The binder covered a patch of an Rrf2 family transcriptional regulator from Actinomycetes, formed by a short loop, the helices on either side of it and residues near the amino terminus. All structures and outcomes described here came from a model that predicts and rates the interface, and none was measured.

Target sequence: MYISAKADYATRALLELARHPDRPLTCEAVASSQEIPFRFLKSVVNELRKAGLVRSQRGCEGGYWLGRAAADITLLDVVRAVDGDLITLRGAPLAGLDYPGPAAGLPDVWRRIEADTAAVLAGVDLASLLPAPAVGRGAA

Starting design, an 88-residue helical minibinder: SSEEAQDEKDRKNMKALIRLLKDQIRNGGIMAPSEFAVIEREFLELEKIVKETNASEENKALSKQMRVLFNQLKVAFEANQREIAAAQ

In silico complex, binder last:
Amino acid sequence: MYISAKADYATRALLELARHPDRPLTCEAVASSQEIPFRFLKSVVNELRKAGLVRSQRGCEGGYWLGRAAADITLLDVVRAVDGDLITLRGAPLAGLDYPGPAAGLPDVWRRIEADTAAVLAGVDLASLLPAPAVGRGAA
Amino acid sequence: SSEEAQDEKDRKNMKALIRLLKDQIRNGGIMAPSEFAVIEREFLELEKIVKETNASEENKALSKQMRVLFNQLKVAFEANQREIAAAQ
Repeated sequence: MYISAKADYATRALLELARHPDRPLTCEAVASSQEIPFRFLKSVVNELRKAGLVRSQRGCEGGYWLGRAAADITLLDVVRAVDGDLITLRGAPLAGLDYPGPAAGLPDVWRRIEADTAAVLAGVDLASLLPAPAVGRGAA
Repeated sequence: SSEEAQDEKDRKNMKALIRLLKDQIRNGGIMAPSEFAVIEREFLELEKIVKETNASEENKALSKQMRVLFNQLKVAFEANQREIAAAQ
């Protein structure tokens, strides 16, 4: 099981945007704050934009904000947007996997692991990950 | 100054790329070709910046470290691509 650099960076970028829902952030600002390579982040943000998870505005100073409310974006949405399949075996999806003989039952175990992982990720939205309002609260 | 601010931005970007390179090497160089291509473009651009500007000594050292790590990743990535092609 593997969480890619793209999925990790995408999630952290979206959380930066979710923290400031009313103002756009540039890729440069997000890359600096999250310590992500700038051009790698630009590529990831473009994938997120194609999936509707971020929006940009033509003709302004450049910037991005969430494509929909943070509460409506799950971690599963993010992983699907940048990686597609949650789990692969030798680069192939699990859906068509069949083994002969005594191994015939193994593919269903892997598909169940994928389904359970997907259910966990679908149960977590970006709003639930945001810290409580800062300063003086101590949230702990 | 403007030069110092840009040098610091480049340093942060190089450190982030070094971290990514180390992580991908640890993962055996297993990645999509399009992901490798983006990493390669970032590396080449940062290497070019260091060569073509009056970069700090720290940034020059980071550029050398990036070259070593990128070469290691490229070897691993290409080996994986040959194995995939051979299996097809």

Along the binder's first helix, Ala16, Leu17 and Leu20 covered a hydrophobic surface made of target Tyr9, Ile36, Pro37 and Phe40. Binder Lys9, Lys12, Asn13, Arg19 and Asn27 made polar contacts with target Glu28, Ser32, Phe38, Glu35 and Tyr2, respectively. On the second helix, binder Glu35, Val38 and Ile39 gathered around target Phe40, while binder Glu42 and Glu45 met target Arg39. Each round applied its edits to the best design so far.

## Round 1: positions 16 and 42

Ala16→Glu + Glu42→Asp ranked far worse than the start. Binder Ala16 had rested against target Ile36 and Pro37, and binder Glu42 had hydrogen bonded to the backbone of target Phe38, Arg39 and Phe40 while forming a salt bridge with Arg39. The variant could not be placed reliably. A charge against hydrophobic residues, the shorter reach of aspartate, or both may have been responsible.

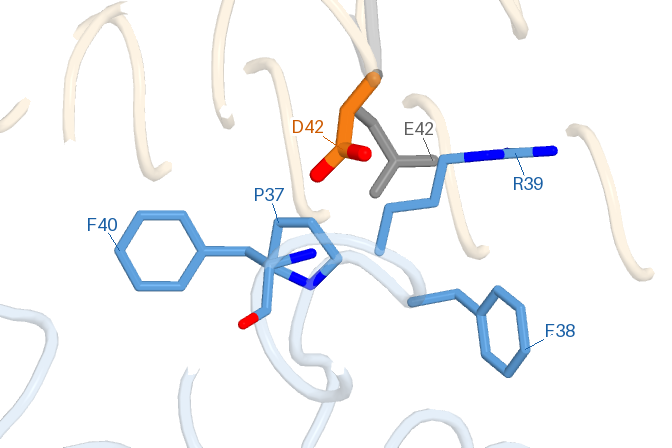
Binder Glu42→Asp is laid onto the earlier pose, with the old side chain in gray, the new one in orange and target Pro37 to Phe40 in blue. Dashes in these pictures mark polar contacts in a single prediction; the text follows the consensus of the predictions, so the two can differ.

## Round 2: position 42

Glu42→Leu alone brought a large predicted loss, and the model found no dependable pose. Leucine offers a packing surface, but its side chain can neither accept hydrogen bonds from the target backbone nor pair with target Arg39. This suggested that the polar end of the glutamate mattered.

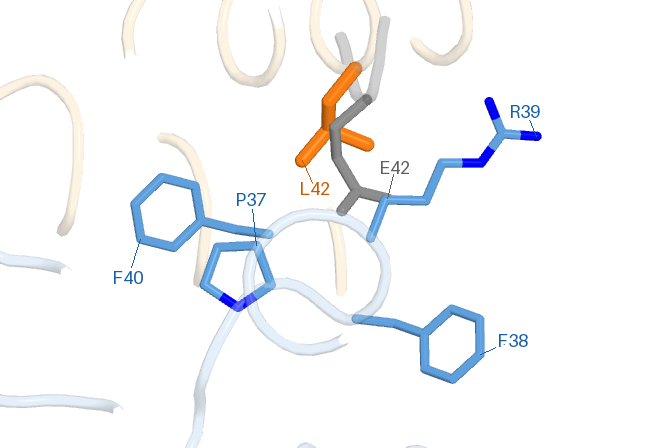
Binder Glu42→Leu is shown with target Pro37 to Phe40.

## Round 3: positions 12 and 42

Lys12→Glu + Glu42→Asp was computed to be strongly unfavorable. Binder Lys12 had hydrogen bonded to target Ser32, but the variant's placement was too uncertain to show new contacts. The shortened acid at position 42, shared with round 1, was a plausible cause, although neither round isolated it.

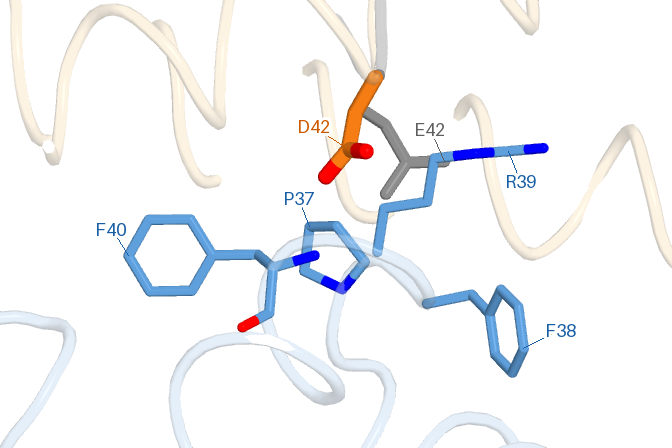
Binder Glu42→Asp is laid onto the earlier pose beside target Pro37 to Phe40.

## Round 4: positions 35 and 43

Glu35→Thr + Phe43→Leu ranked better than the start, and both second-helix edits were carried forward. Binder Glu35 had lain against target Lys6 and Phe40, whereas threonine touched only Phe40. Binder position 43 had no consistent target contact before or after. A small, uncharged residue may suit the aromatic ring, or leucine may have adjusted the binder's own packing, but the two effects could not be separated.

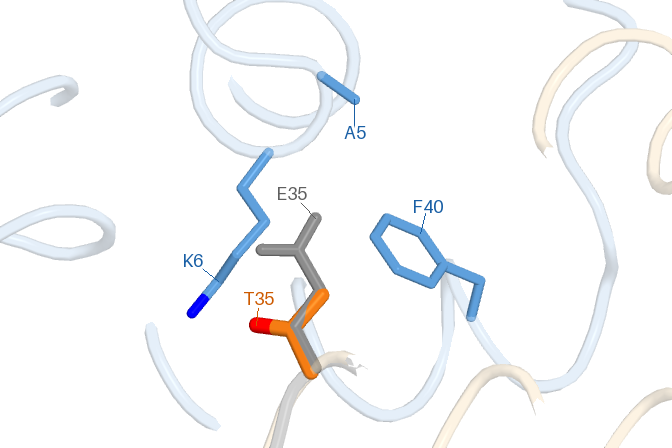
Binder Glu35→Thr is shown with target Ala5, Lys6 and Phe40.

## Round 5: position 41

Arg41→Asp, on the second helix, gave a predicted gain and was kept. The arginine had made no lasting contact with the target, and the aspartate only grazed target Arg39. The benefit was plausibly electrostatic, since a negative charge replaced a positive one near a positively charged target residue.

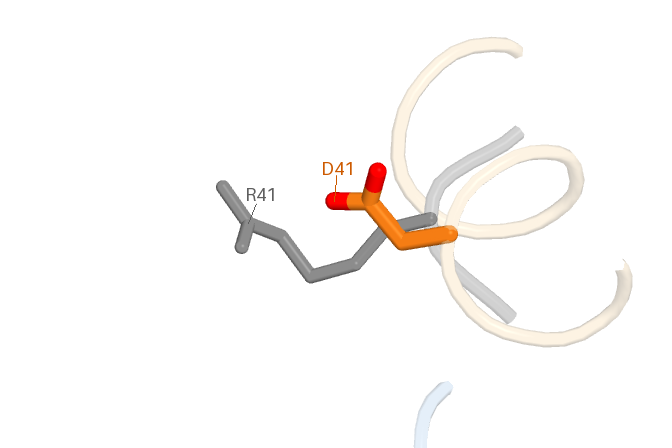
Binder Arg41→Asp is shown with no target residue near enough to draw.

## Round 6: position 45

Glu45→Trp left the ranking essentially unchanged and was not kept. Both side chains lay against target Arg39. Elsewhere, binder Glu83 gained a salt bridge to target Arg90 and binder Ile84 settled against the same residue, while binder Glu42 lost its hydrogen bond to the backbone of target Phe38. These changes may have offset one another.

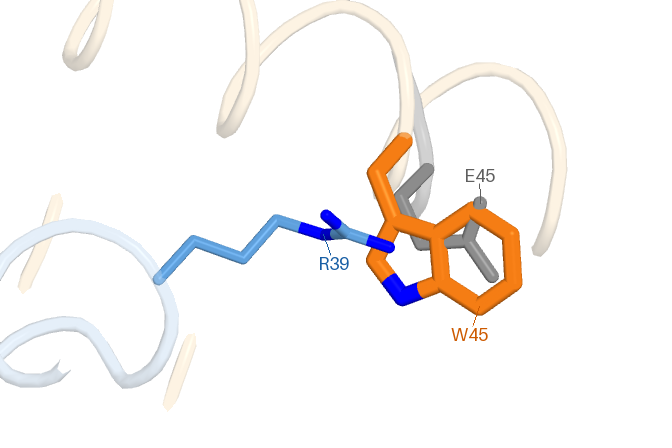
Binder Glu45→Trp is shown with target Arg39.

## Round 7: positions 16 and 24

With Ala16→Val + Gln24→Ile, the design was far less likely to bind, by the model. Binder Ala16 had sat against target Ile36 and Pro37, while binder Gln24 had only brushed target Ala5. No reliable pose emerged. A branched valine may have crowded the target loop, though the isoleucine could also have contributed.

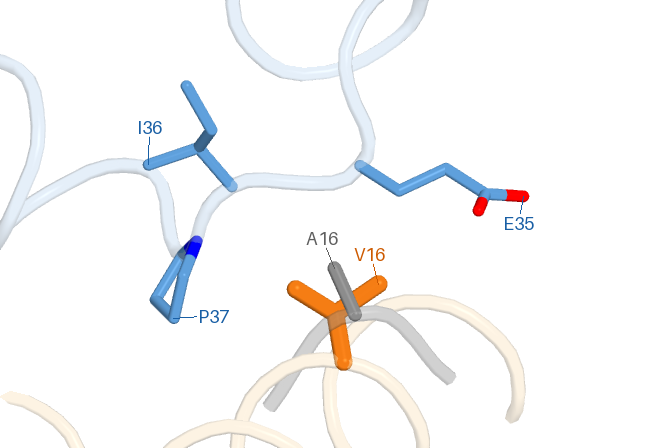
Binder Ala16→Val is shown with target Glu35, Ile36 and Pro37.

## Round 8: position 24

Gln24→Glu was computed to be favorable and became part of the best design so far. This first-helix residue kept its marginal contact with target Ala5 and added an equally faint one with target Tyr2. The edit added a negative charge with little change in shape, but such light contacts did not explain the gain.

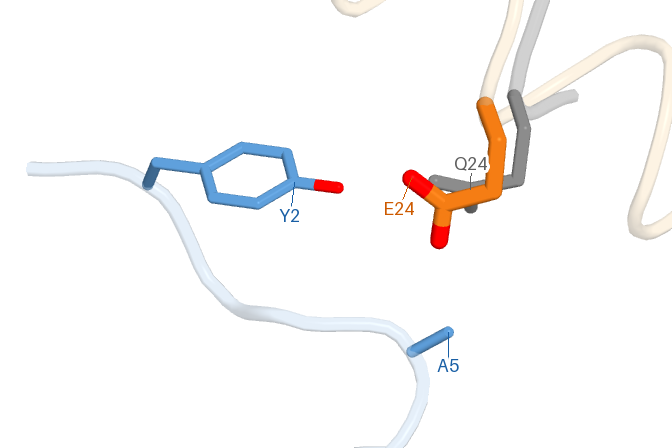
Binder Gln24→Glu is shown with target Tyr2 and Ala5.

## Round 9: positions 24 and 42

Glu24→Gly + Glu42→Gln ranked far worse. In the best design so far, binder Glu42 lay against target Pro37 and Arg39 and hydrogen bonded to the backbone of Arg39 and Phe40. Glutamine bonded instead to the backbone of target Phe38 and Arg39 and left Pro37, while binder Gly24 made no regular target contact. A neutral amide may hold the backbone less well than a carboxylate, and glycine tends to destabilize helices, so either edit could have been costly.

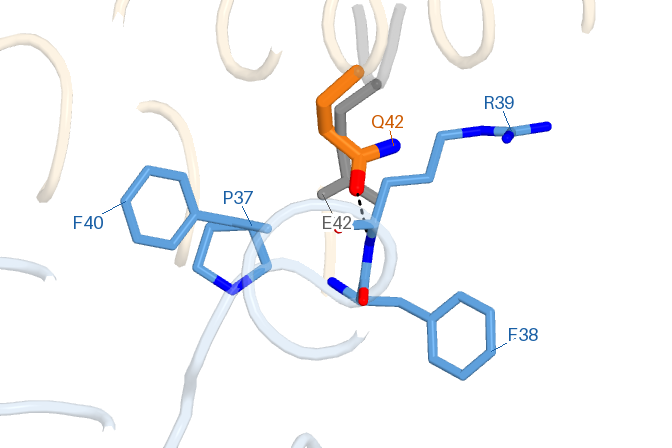
Binder Glu42→Gln is shown with target Pro37 to Phe40.

## Round 10: position 19

Arg19→His was computed to be neutral, and arginine was retained. The salt bridge to target Glu35 disappeared, as did the hydrogen bond from binder Asn27 to target Tyr2. Neither seemed essential, perhaps because water competes effectively for exposed polar groups.

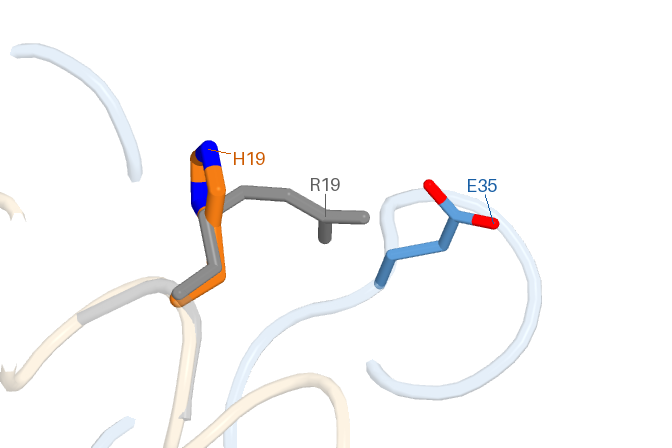
Binder Arg19→His is shown with target Glu35.

## Round 11: positions 13 and 17

Asn13→Tyr + Leu17→Val produced a large predicted loss. Binder Asn13 had hydrogen bonded to the backbone of target Phe38, whereas tyrosine merely leaned on that residue. Binder Val17 still touched target Pro37, but binder Lys12 lost its bond to target Ser32. The missing hydrogen bonds offered one explanation, and valine's shorter reach and lower helix propensity another.

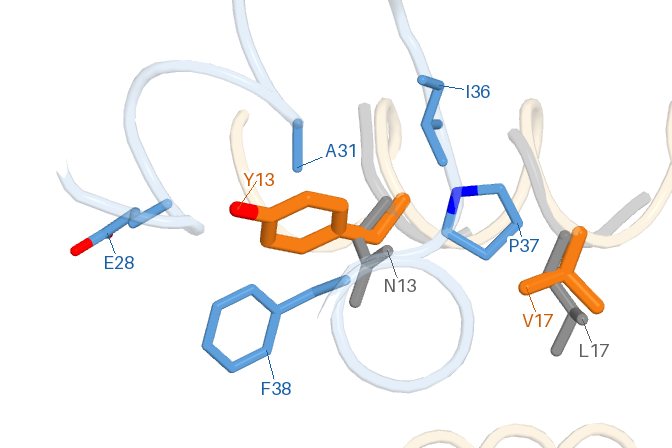
Binder Asn13→Tyr + Leu17→Val is shown with target Glu28, Ala31 and Ile36 to Phe38.

## Round 12: position 20

Leu20→Ala made the design much less likely to bind, according to the model. Leucine had spanned target Tyr9, Pro37 and Phe40, while alanine scarcely reached the first two. The edit probably left a hydrophobic hollow unfilled, and a new salt bridge from binder Glu83 to target Arg90 did not compensate.

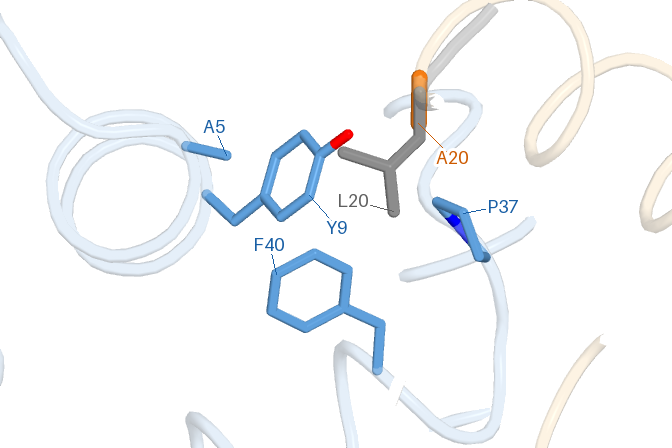
Binder Leu20→Ala is shown with target Ala5, Tyr9, Pro37 and Phe40.

## Round 13: position 38

Val38→Leu ranked level with the best design so far and was not adopted. Both residues rested on target Phe40 and Ser43, suggesting that this second-helix site had room for a slightly larger aliphatic group but gained nothing from it.

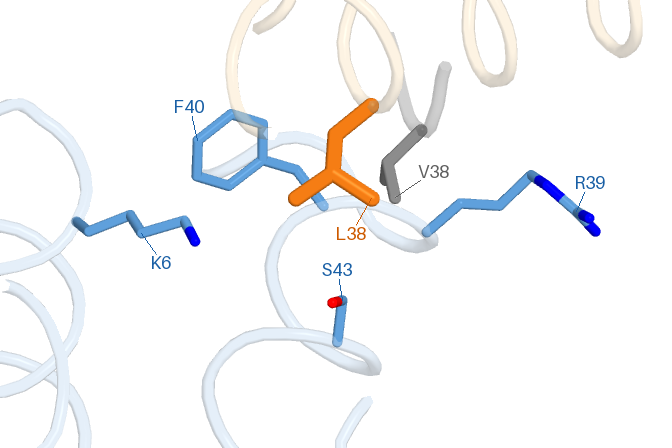
Binder Val38→Leu is shown with target Lys6, Arg39, Phe40 and Ser43.

## Round 14: position 20

Leu20→Tyr was computed to be highly unfavorable. Tyrosine kept contact with target Tyr9 and Phe40 and reached Ala5, but lost Pro37. Taken with round 12, this implied that the site required a particular shape, which neither a methyl group nor a bulky ring with a polar tip supplied.

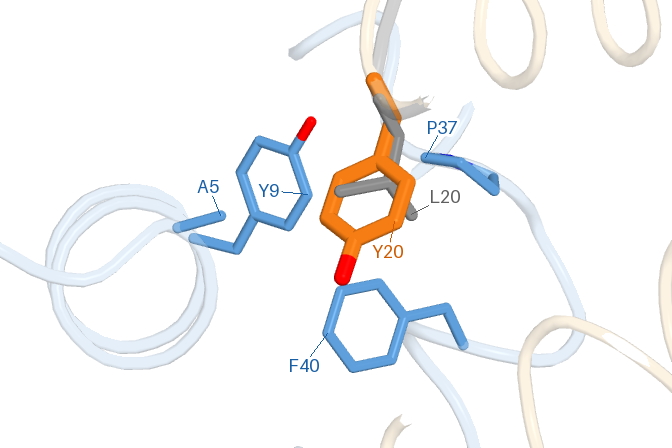
Binder Leu20→Tyr is shown with target Ala5, Tyr9, Pro37 and Phe40.

## Round 15: position 42

Glu42→Met led to a large predicted loss, with no trustworthy placement on the target. Methionine is long and flexible, but it lacks the carboxylate that had engaged the backbone of target Arg39 and Phe40. Reach alone therefore appeared insufficient.

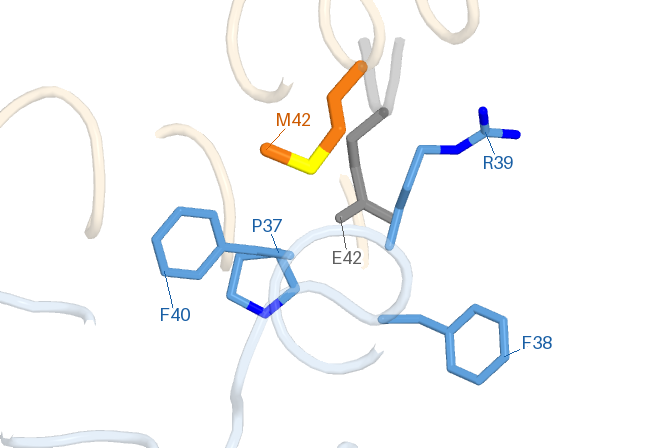
Binder Glu42→Met is shown with target Pro37 to Phe40.

## Round 16: position 72

Gln72→Glu made no appreciable difference to the ranking and was set aside. This position lay on the binder's third helix, where neither residue made persistent contact with the target, consistent with its tolerance of an added charge.

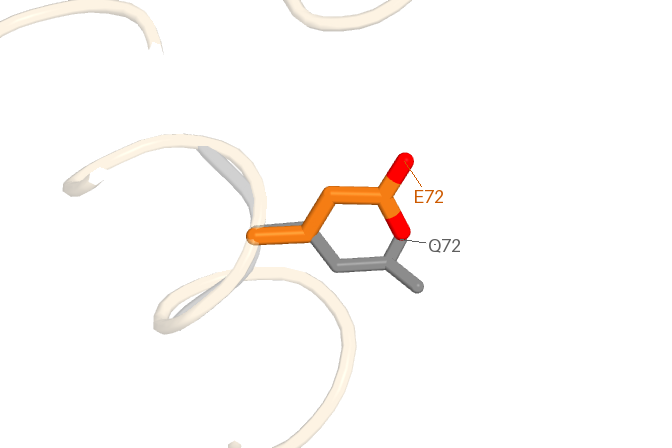
Binder Gln72→Glu is shown with no target residue near enough to draw.

## Round 17: position 41

Asp41→Glu ranked about the same, so aspartate stayed. Both acids only skimmed target Arg39. This supported the inference from round 5 that charge mattered more here than exact geometry.

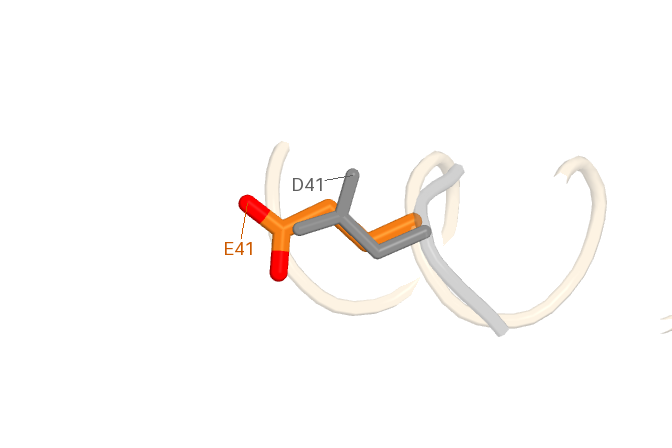
Binder Asp41→Glu is shown with no target residue near enough to draw.

## Round 18: positions 31 and 38

Met31→Gln + Val38→Leu ranked worse and was not kept. Binder Met31, in a loop, had no stable target contact, and glutamine lightly touched target Gly91. Binder Leu38 preserved the contacts with target Phe40 and Ser43, while binder Asn27 lost its hydrogen bond to target Tyr2. Because Val38→Leu alone had been neutral, the loop edit or the combination was the likely cause. The contacts left the reason unclear, since round 10 had lost the same bond without penalty.

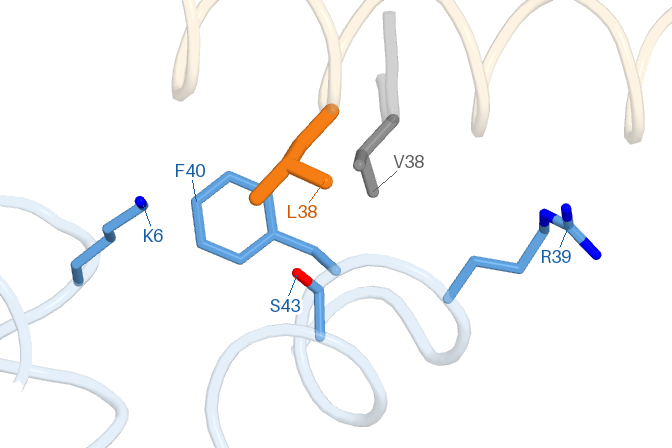
Binder Val38→Leu is shown with target Lys6, Arg39, Phe40 and Ser43.

## The resulting design and the target's preferences

The best design overall came from round 8. It carried Gln24→Glu + Glu35→Thr + Arg41→Asp + Phe43→Leu, ranked far better than the start and had a confidently predicted interface.

Final sequence: SSEEAQDEKDRKNMKALIRLLKDEIRNGGIMAPSTFAVIEDELLELEKIVKETNASEENKALSKQMRVLFNQLKVAFEANQREIAAAQ

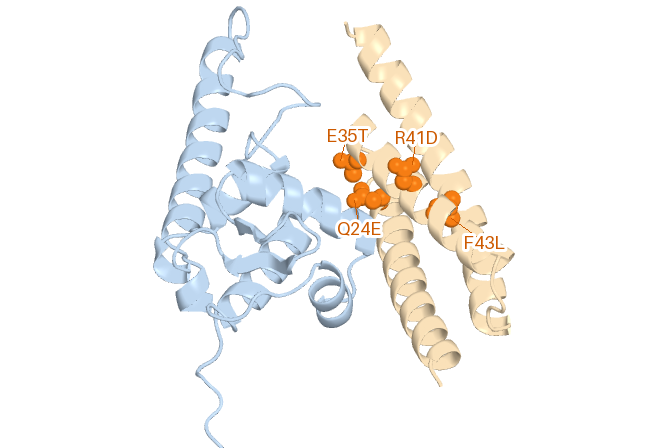
The whole final complex is shown with the target in pale blue, the binder in pale orange and the side chains that differ from the start as orange spheres.

The predictions favored a binder anchored on the target segment from Pro37 to Phe40. Binder position 42 called for glutamate, whose carboxylate reached the target backbone, and every variant that replaced it ranked far worse. Binder position 20 called for leucine, fitted among target Tyr9, Pro37 and Phe40, with neither alanine nor tyrosine serving. The binder's small Ala16 and hydrophobic Leu17, along with the hydrogen-bonding Lys12 and Asn13, also appeared worth preserving, although they were changed only in paired edits.

Around this core, the model favored an acid of either length at binder position 41, glutamate at 24, and threonine at 35 together with leucine at 43. It accepted valine or leucine at binder position 38 and was indifferent to the substitutions tried at 19, 45 and 72. The changes to avoid, by these predictions, were replacing the glutamate at binder position 42, shrinking or enlarging the leucine at 20 and, less certainly, adding bulk or charge at 16, against the target loop.